User: The target is an HTH hxlR-type domain-containing protein from bacteria.

Target sequence: MALKMRKNLSPKPPQPCSLTQCMKVISGAWAPNVIWSLRAGPRRFNELKADIPPVSGKVLSQRLSELEGRGILLRHVRPTSPPSVEYELTDLGQDLVPALEAIVEVGHKLKERRDFQKAAEAAE

Starting minibinder: SPLSEEEREMLRALVRFLENYIREMREDFEDKKRNGEATERSTEMYEAMKEFLEDLREEAREALA

Co-folded model of the target and the binder:
């Protein structure tokens, strides 16, 4: 839709009005990592824990509940034997992925800067 | 040229986000360690993530100075 936005033919995707609102939506330790893990499709709880080895089960459960309450992900109960639970990003949750990609890119630049400085110091 | 006021507010929000994130991440992992649940792999990822977030926080603070 951005290609033809001289006319206001469709609403912009929902997004926080400010950076402060965006940061509030993804707040809480490991919340960005949960969203990142879910970017390619649904995951079970233990698969999310495996994707984020430092997170505790308690905190992961809390983050998932908060993100669901914020409309960032959905919790699905699958009729398997035994029943299984999967988590999946909503459209709003998927809209946050580009912001997370930008953060990851900055992190790569910071590491490159430090590695370059270390190499320069070692060369003397 | 100098940062706009909008850019400065964005950096302040980022610093607050990072400060809260780092604190909560540390508290969570310290609890995991106290319960004997930390592994070498989880510790390595925790330390790498902590370093990354601390670096980003300091870059944002420096840009605000």
């Amino acid at each position: 839709m951005a290609l033809k936005m001289r006319k206001n033919l469709s609403p912009k995707p929902p997004q926080p009005c400010s950076l402060t609102q965006c940061m509030k939506v993804i707040s809480g330790a490991w919340a960005p990592n949960v969203i990142w893990s879910l970017r390619a499709g649904p995951r079970r709880f233990n698969e999310l824990k495996a994707d984020i080895p430092p997170v505790s089960g308690k905190v992961l459960s809390q983050r998932l509940s908060e993100l669901e309450g914020r409309g960032i992900l959905l919790r699905h109960v699958r009729p398997t034997s035994p029943p299984s639970v999967e988590y999946e990003l909503t459209d709003l949750g998927q809209d946050l992925v580009p912001a997370l990609e930008a953060i990851v890119e900055v992190g790569h630049k910071l590491k490159e800067r430090r590695d370059f400085q270390k190499a320069a110091e070692a060369a003397e | 040229s100098p940062l706009s006021e909008e850019e400065r507010e964005m950096l302040r929000a980022l610093v607050r986000f990072l400060e809260n994130y780092i604190r909560e991440m540390r508290e969570d992992f310290e609890d995991k360690k106290r319960n004997g649940e930390a592994t070498e792999r989880s510790t390595e990822m925790y330390e790498a993530m902590k370093e990354f977030l601390e670096d980003l926080r300091e870059e944002a603070r420096e840009a605000l100075a």

Model: Nothing here is measured in a lab; the structures and every effect on binding are computed predictions.

User: How do the binder mutations Asp28His and Lys32Met look for binding?

Model: Poor; predicted binding deteriorates sharply. In the parent, the best design so far, Asp28 on helix 1 hydrogen-bonds to target Trp30 and Ser56 and touches Val59, while binder Lys32 bonds to the target backbone at Pro53 and Val55. The variant has no reliable bound structure. Histidine lacks the compact carboxylate and methionine cannot donate hydrogen bonds, so either could undo this polar network.

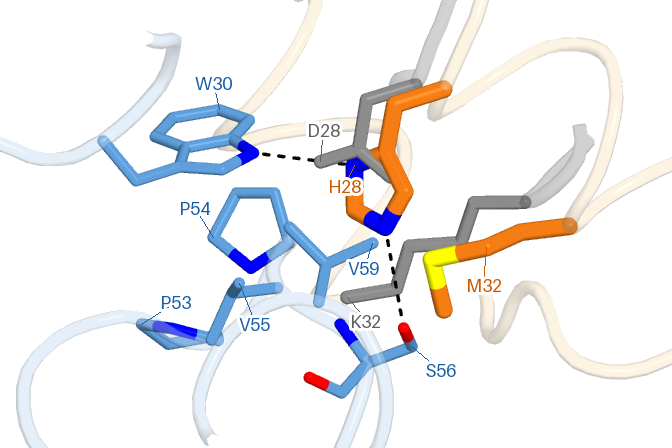
Asp28His and Lys32Met near target Trp30, Pro53, Val55 and Ser56, with old side chains gray, new ones orange and target residues blue. In every panel, a dashed line is a polar contact in that particular model; the text follows the consensus of the predictions, so the two can differ.

User: True or false: Leu56Met, Glu59Asp and Glu62Leu would cost the binder some binding.

Model: False; it gains a great deal of predicted binding and becomes the parent. On helix 2, binder residue 56 moves from target Leu110 to Gly107. Asp59 now rests on target Leu110 and forms a salt bridge with Arg114, where the glutamate paired with Arg113. Leu62 also meets target Arg114, whereas Glu62 had no lasting partner.

Elsewhere, binder Ser1 and Leu3 engage target Arg113 and binder Met10 reaches target Val106, though a few other contacts lapse. The trio seems to fit this target helix better, but no single mutation can be credited.

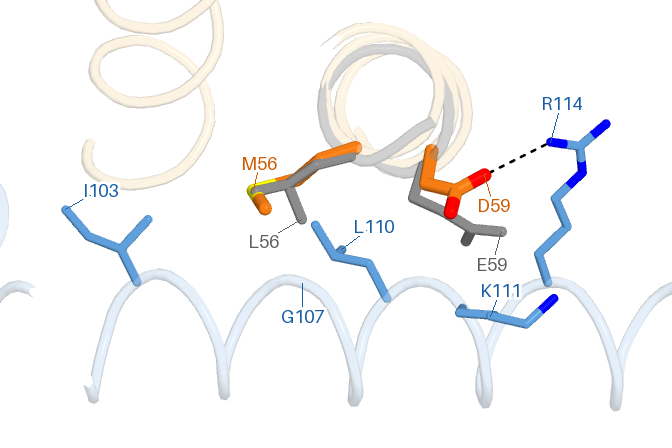
Glu59Asp and Leu56Met near target Gly107, Leu110 and Arg114, with the old binder laid onto the new pose.

User: Do Ala13Arg and Tyr46Phe reduce binding?

Model: Yes, predicted binding falls steeply, with no dependable placement on the target. The parent's Ala13 sits against target Thr20, and its Tyr46 against target Pro54. Arginine may be too bulky for the first spot, though the loss of tyrosine's hydroxyl could also matter.

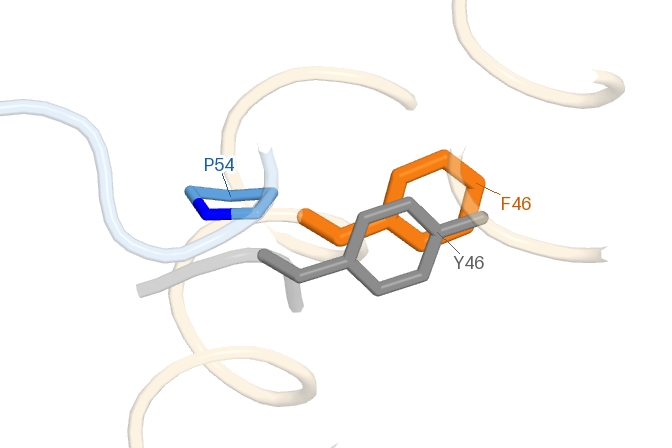
Tyr46Phe beside target Pro54.

User: Is Arg41Phe with Ser42Phe a neutral change?

Model: No, it's predicted to be highly detrimental. Both parent residues lie on helix 2 against target Pro53, and Arg41 also hydrogen-bonds to the backbone of target Ala50. How the variant would sit is unclear. Phenylalanine cannot supply that bond, and two large rings may crowd the target loop.

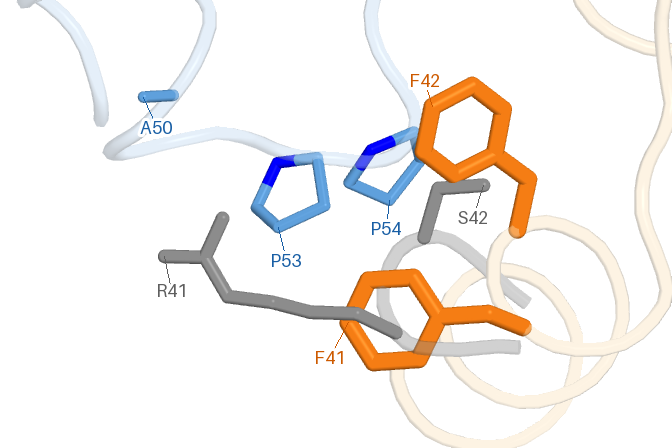
Ser42Phe and Arg41Phe near target Ala50, Pro53 and Pro54.

User: How do Met45Ser and Asp55Glu look?

Model: Unremarkable, with predicted binding about unchanged, so the parent stays. Ser45 keeps methionine's contacts with target Pro53 and Pro54 but loses Ile52. Glu55, a carbon longer than the unengaged aspartate, forms a salt bridge with target Arg114, and binder Tyr21 gains contact with target Trp30. The effects may each be small, or they may cancel.

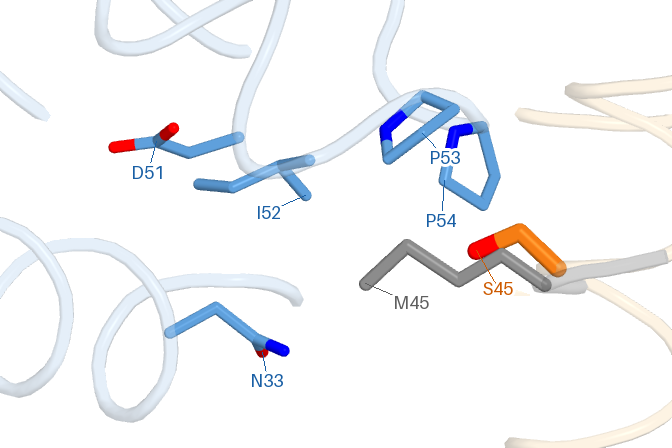
Met45Ser near target Ile52, Pro53 and Pro54.

User: True or false: Tyr21Met, Phe29Leu and Tyr46Ile would cost some binding.

Model: True, much of the predicted binding is lost, and no convincing complex emerges. The parent's Tyr21 lies against target Ala29 and Pro32 and hydrogen-bonds to Asn33, while binder Phe29 and Tyr46 both meet target Pro54. Aromatic rings pack well against prolines, so hydrophobicity alone may be a poor substitute at one or more of these positions.

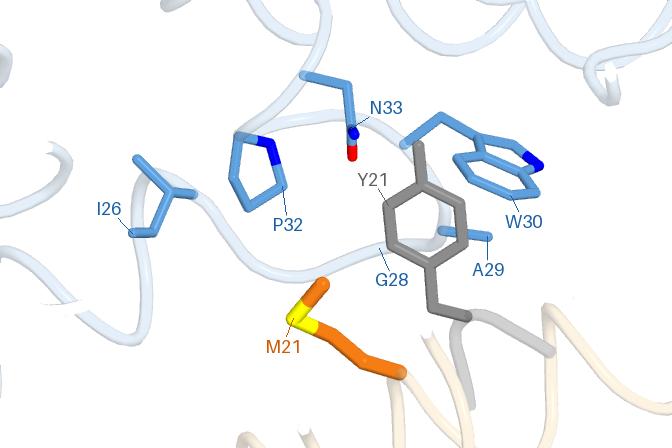
Tyr21Met near target Ala29, Trp30, Pro32 and Asn33.

User: Do Met56Leu and Glu58Gln reduce binding?

Model: Yes, they greatly reduce it in the prediction. Binder Met56 nestles against target Gly107, whereas leucine only grazes Ile103, Gly107 and Leu110. Binder Leu3 also loses target Arg113. Position 58 has no stable target contact in either form, which points toward 56: flexible methionine may reach the surface over a glycine better than branched leucine. The lost charge at 58 could still contribute.

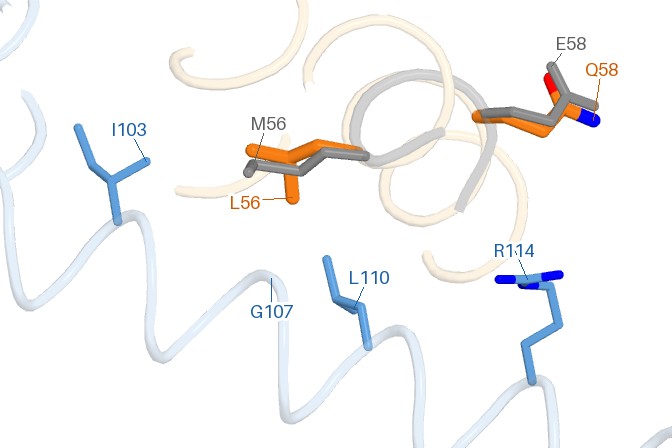
Met56Leu and Glu58Gln with target Ile103, Gly107, Leu110 and Arg114.

User: Are Asp28Trp, Met45Trp and Ala63Glu neutral as far as binding goes?

Model: No, they're expected to be very harmful, and the binder's placement becomes uncertain. Trp28 gives up the carboxylate that bonds to target Trp30 and Ser56. Trp45 puts a rigid bulk where methionine follows target Ile52, Pro53 and Pro54. Binder Ala63 only skims target Leu110 and Arg113, so the tryptophans seem the likelier causes.

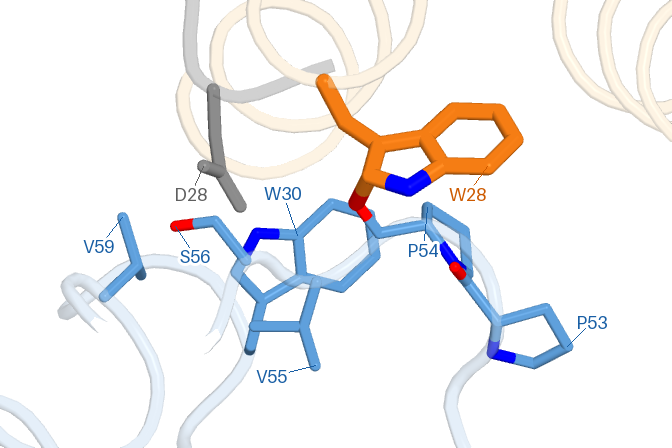
Asp28Trp near target Trp30, Ser56 and Val59.

User: How does Phe17Tyr with Asp28Leu look?

Model: Poor; modelled binding deteriorates badly. On helix 1, Tyr17 keeps phenylalanine's contacts with target Met23 and Ile26 and adds a hydrogen bond to the Ile26 backbone, but loses Ile103. Leu28 still touches target Val59 but cannot bond to Trp30 or Ser56. Binder Tyr21 and Lys32 gain bonds to the target backbone, while binder Leu3 and Met10 lose some packing. New hydrogen bonds apparently do not make up for what is removed.

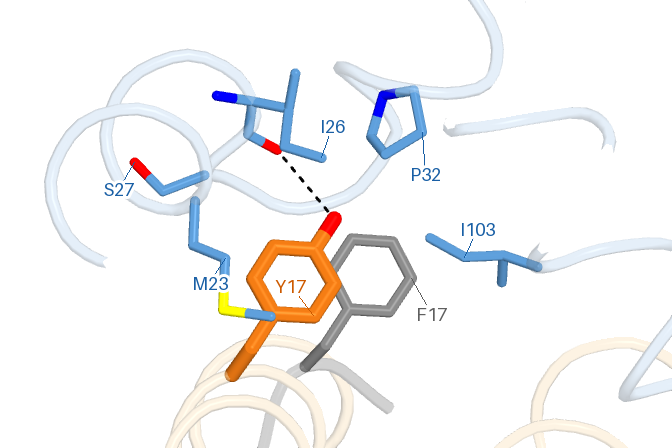
Phe17Tyr near target Met23, Ile26 and Ile103.

User: True or false: Phe17Leu and Glu24Arg would cost some binding.

Model: True, the predicted loss is large, leaving no trustworthy bound arrangement. Leucine offers less surface than Phe17 to target Met23, Ile26 and Ile103. The parent's Glu24 bonds to the backbone of target Ala29 and pairs with Arg63, so an arginine there plausibly turns attraction into repulsion.

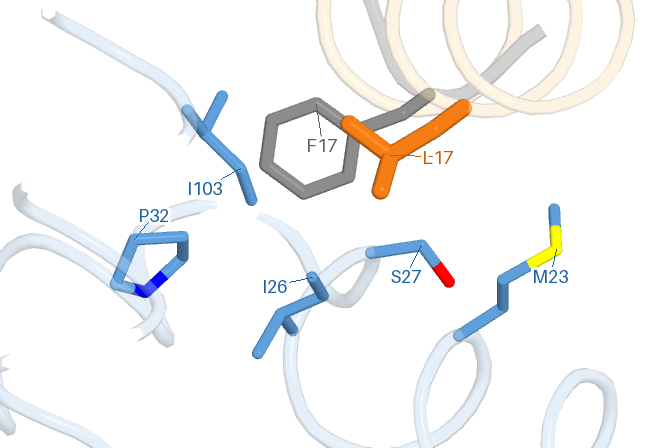
Phe17Leu near target Met23, Ile26 and Ile103.

User: Do Phe17Lys, Tyr21Val and Met25Val reduce binding?

Model: Yes, computed binding drops heavily, and the binder shifts. Lys17 keeps target Met23 and Ile26 and bonds to the Ser27 backbone, but loses Ile103. Val21 touches target Gly28 in place of Ala29, Pro32 and Asn33. Val25 keeps target Trp30 and adds Ala29. Despite some new packing elsewhere, contacts with target Arg113 and Val106 disappear. The two rings may help hold helix 1 in register.

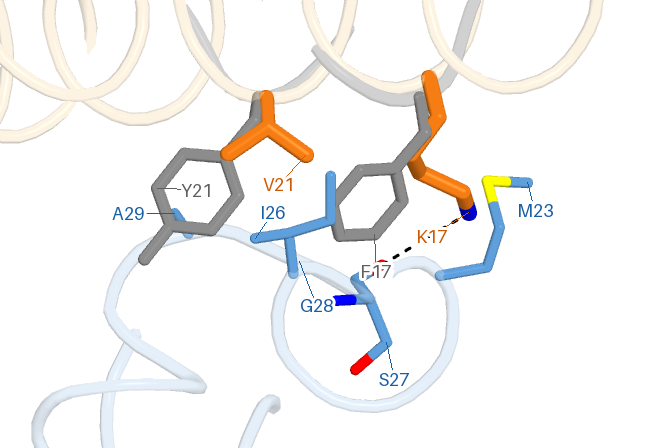
Phe17Lys and Tyr21Val near target Met23, Ile26, Ser27 and Gly28, with the old binder laid onto the new pose.

User: Is Leu14Ile with Met45Val neutral?

Model: No, it's strongly detrimental in the prediction. Ile14 still touches target Met23, and Val45 keeps target Pro53 and Pro54 while losing Ile52. Serine at 45 loses that same contact in a neutral trial, so local contacts don't explain the drop. Farther away, binder Met49 gains target Trp30, but contacts with target Thr20, Val106 and Arg113 are lost. Both new residues are beta-branched, which may strain the helices or their packing.

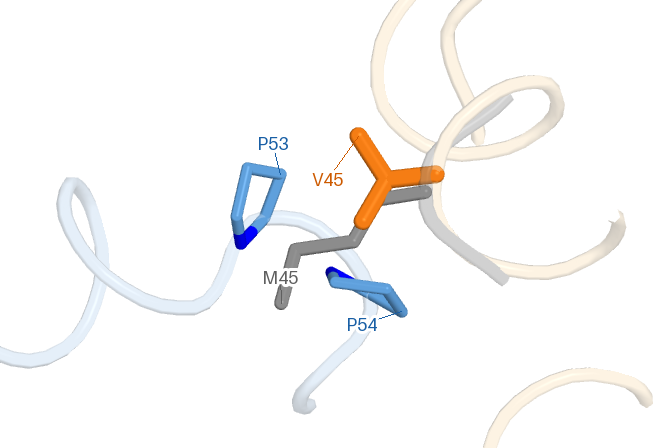
Met45Val beside target Pro53 and Pro54, with the old binder laid onto the new pose.

User: How do Met25Ala and Asp55Glu look?

Model: Promising: predicted binding improves, and this becomes the parent. Ala25 still touches target Trp30, which binder Met49 now reaches too, while binder Met45 lets go of target Ile52. Glu55 again adds a salt bridge to target Arg114. The smaller residue at 25 may let the tryptophan settle between the helices. However, the Met49 contact and the salt bridge each appear in earlier trials without a gain, so neither clearly accounts for this one.

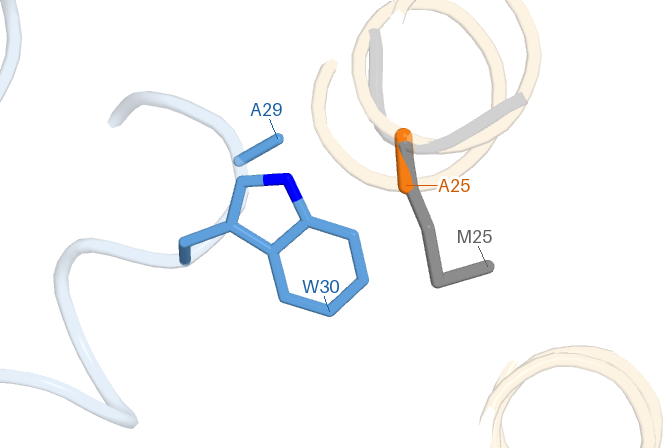
Met25Ala beside target Ala29 and Trp30.

User: True or false: Ser1Glu, Phe17Lys and Asp59Tyr would cost some binding.

Model: True, predicted binding suffers severely, and the complex is poorly defined. Lys17 brings a charge to where phenylalanine meets target Met23, Ile26, Ser27 and Pro32, a mostly nonpolar patch. Tyr59 cannot keep aspartate's salt bridge with target Arg114. Binder Ser1 bonds to target Arg113 through its backbone, so that mutation may matter less.

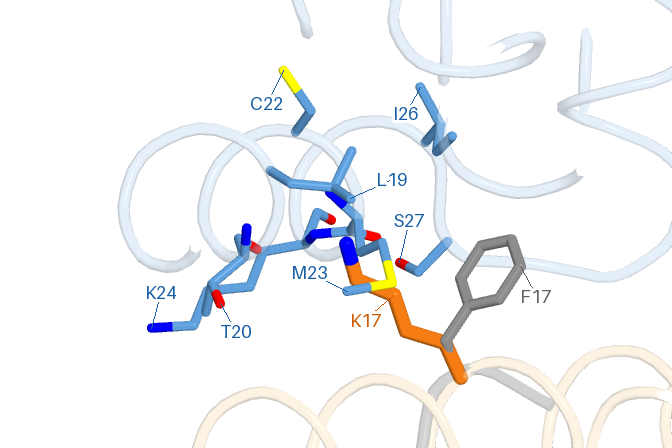
Phe17Lys near target Met23, Ile26 and Ser27, with the variant laid onto the parent's pose.

User: Do Ala13Gln, Asp28Asn and Ser42Val reduce binding?

Model: Yes, expected binding is far weaker, with no clear docking position. Asparagine resembles Asp28 in size but is uncharged and swaps an acceptor for a donor, which may weaken the bonds to target Trp30 and Ser56. The other mutations enlarge small residues facing target Thr20 and Pro53, so crowding is also plausible.

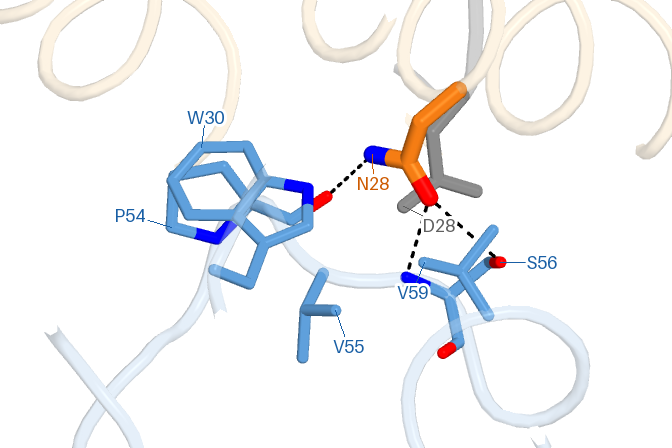
Asp28Asn near target Trp30, Ser56 and Val59.

User: Are Glu7Ser, Met10Lys and Tyr21Ala neutral?

Model: No, they're predicted to be very damaging, and the variant cannot be placed reliably. Binder Glu7 has no persistent target partner, but Met10 lies against target Leu19 and Val106, where a charge is probably unwelcome. Ala21 removes both the ring that meets target Ala29, Trp30 and Pro32 and the hydroxyl suited to bonding with Asn33.

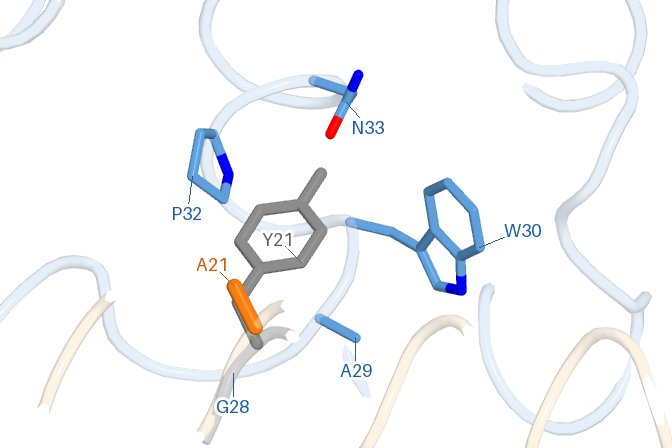
Tyr21Ala near target Ala29, Trp30, Pro32 and Asn33, with the variant laid onto the parent's pose.

User: Which design is best overall?

Model: The one carrying Met25Ala, Asp55Glu, Leu56Met, Glu59Asp and Glu62Leu. Its predicted binding is far better than the start's, and its interface is modelled with confidence.

Final sequence: SPLSEEEREMLRALVRFLENYIREAREDFEDKKRNGEATERSTEMYEAMKEFLEEMREDARLALA

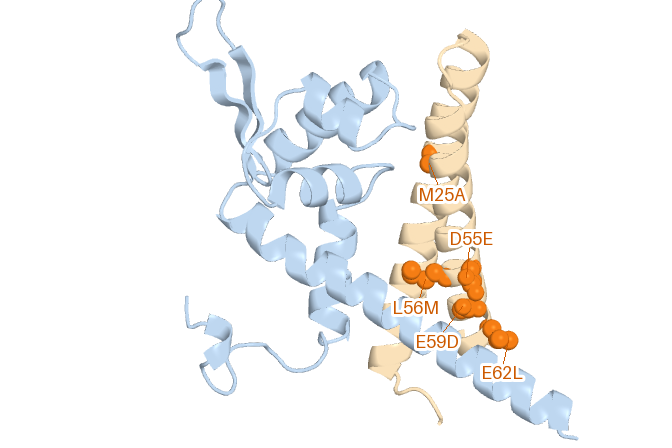
The whole final complex, with the target pale blue, the binder pale orange and side chains that differ from the start as orange spheres.

User: What does this target want from a binder?

Model: On helix 1, the predictions favor nonpolar Met10, Leu14 and Phe17 against the patch around target Leu19, Met23 and Ile26, and Tyr21 at target Pro32 and Asn33. Polar anchors follow: Glu24 for target Arg63, Asp28 for target Trp30 and Ser56, and Lys32 for the nearby loop backbone. Alanine suits binder positions 13 and 25.

Around target Pro53 and Pro54, they favor aromatics at binder positions 29 and 46 and a small residue at 42. Farther along helix 2, they favor flexible Met56 over target Gly107 and acidic Glu55 and Asp59 beside target Arg114.

They disfavor replacing Asp28, stripping the aromatic rings, putting positive charges at 10, 17 or 24, enlarging 13 or 42, and adding beta-branching at 14 and 45. Every trial combines mutations, so each single-position preference remains an inference.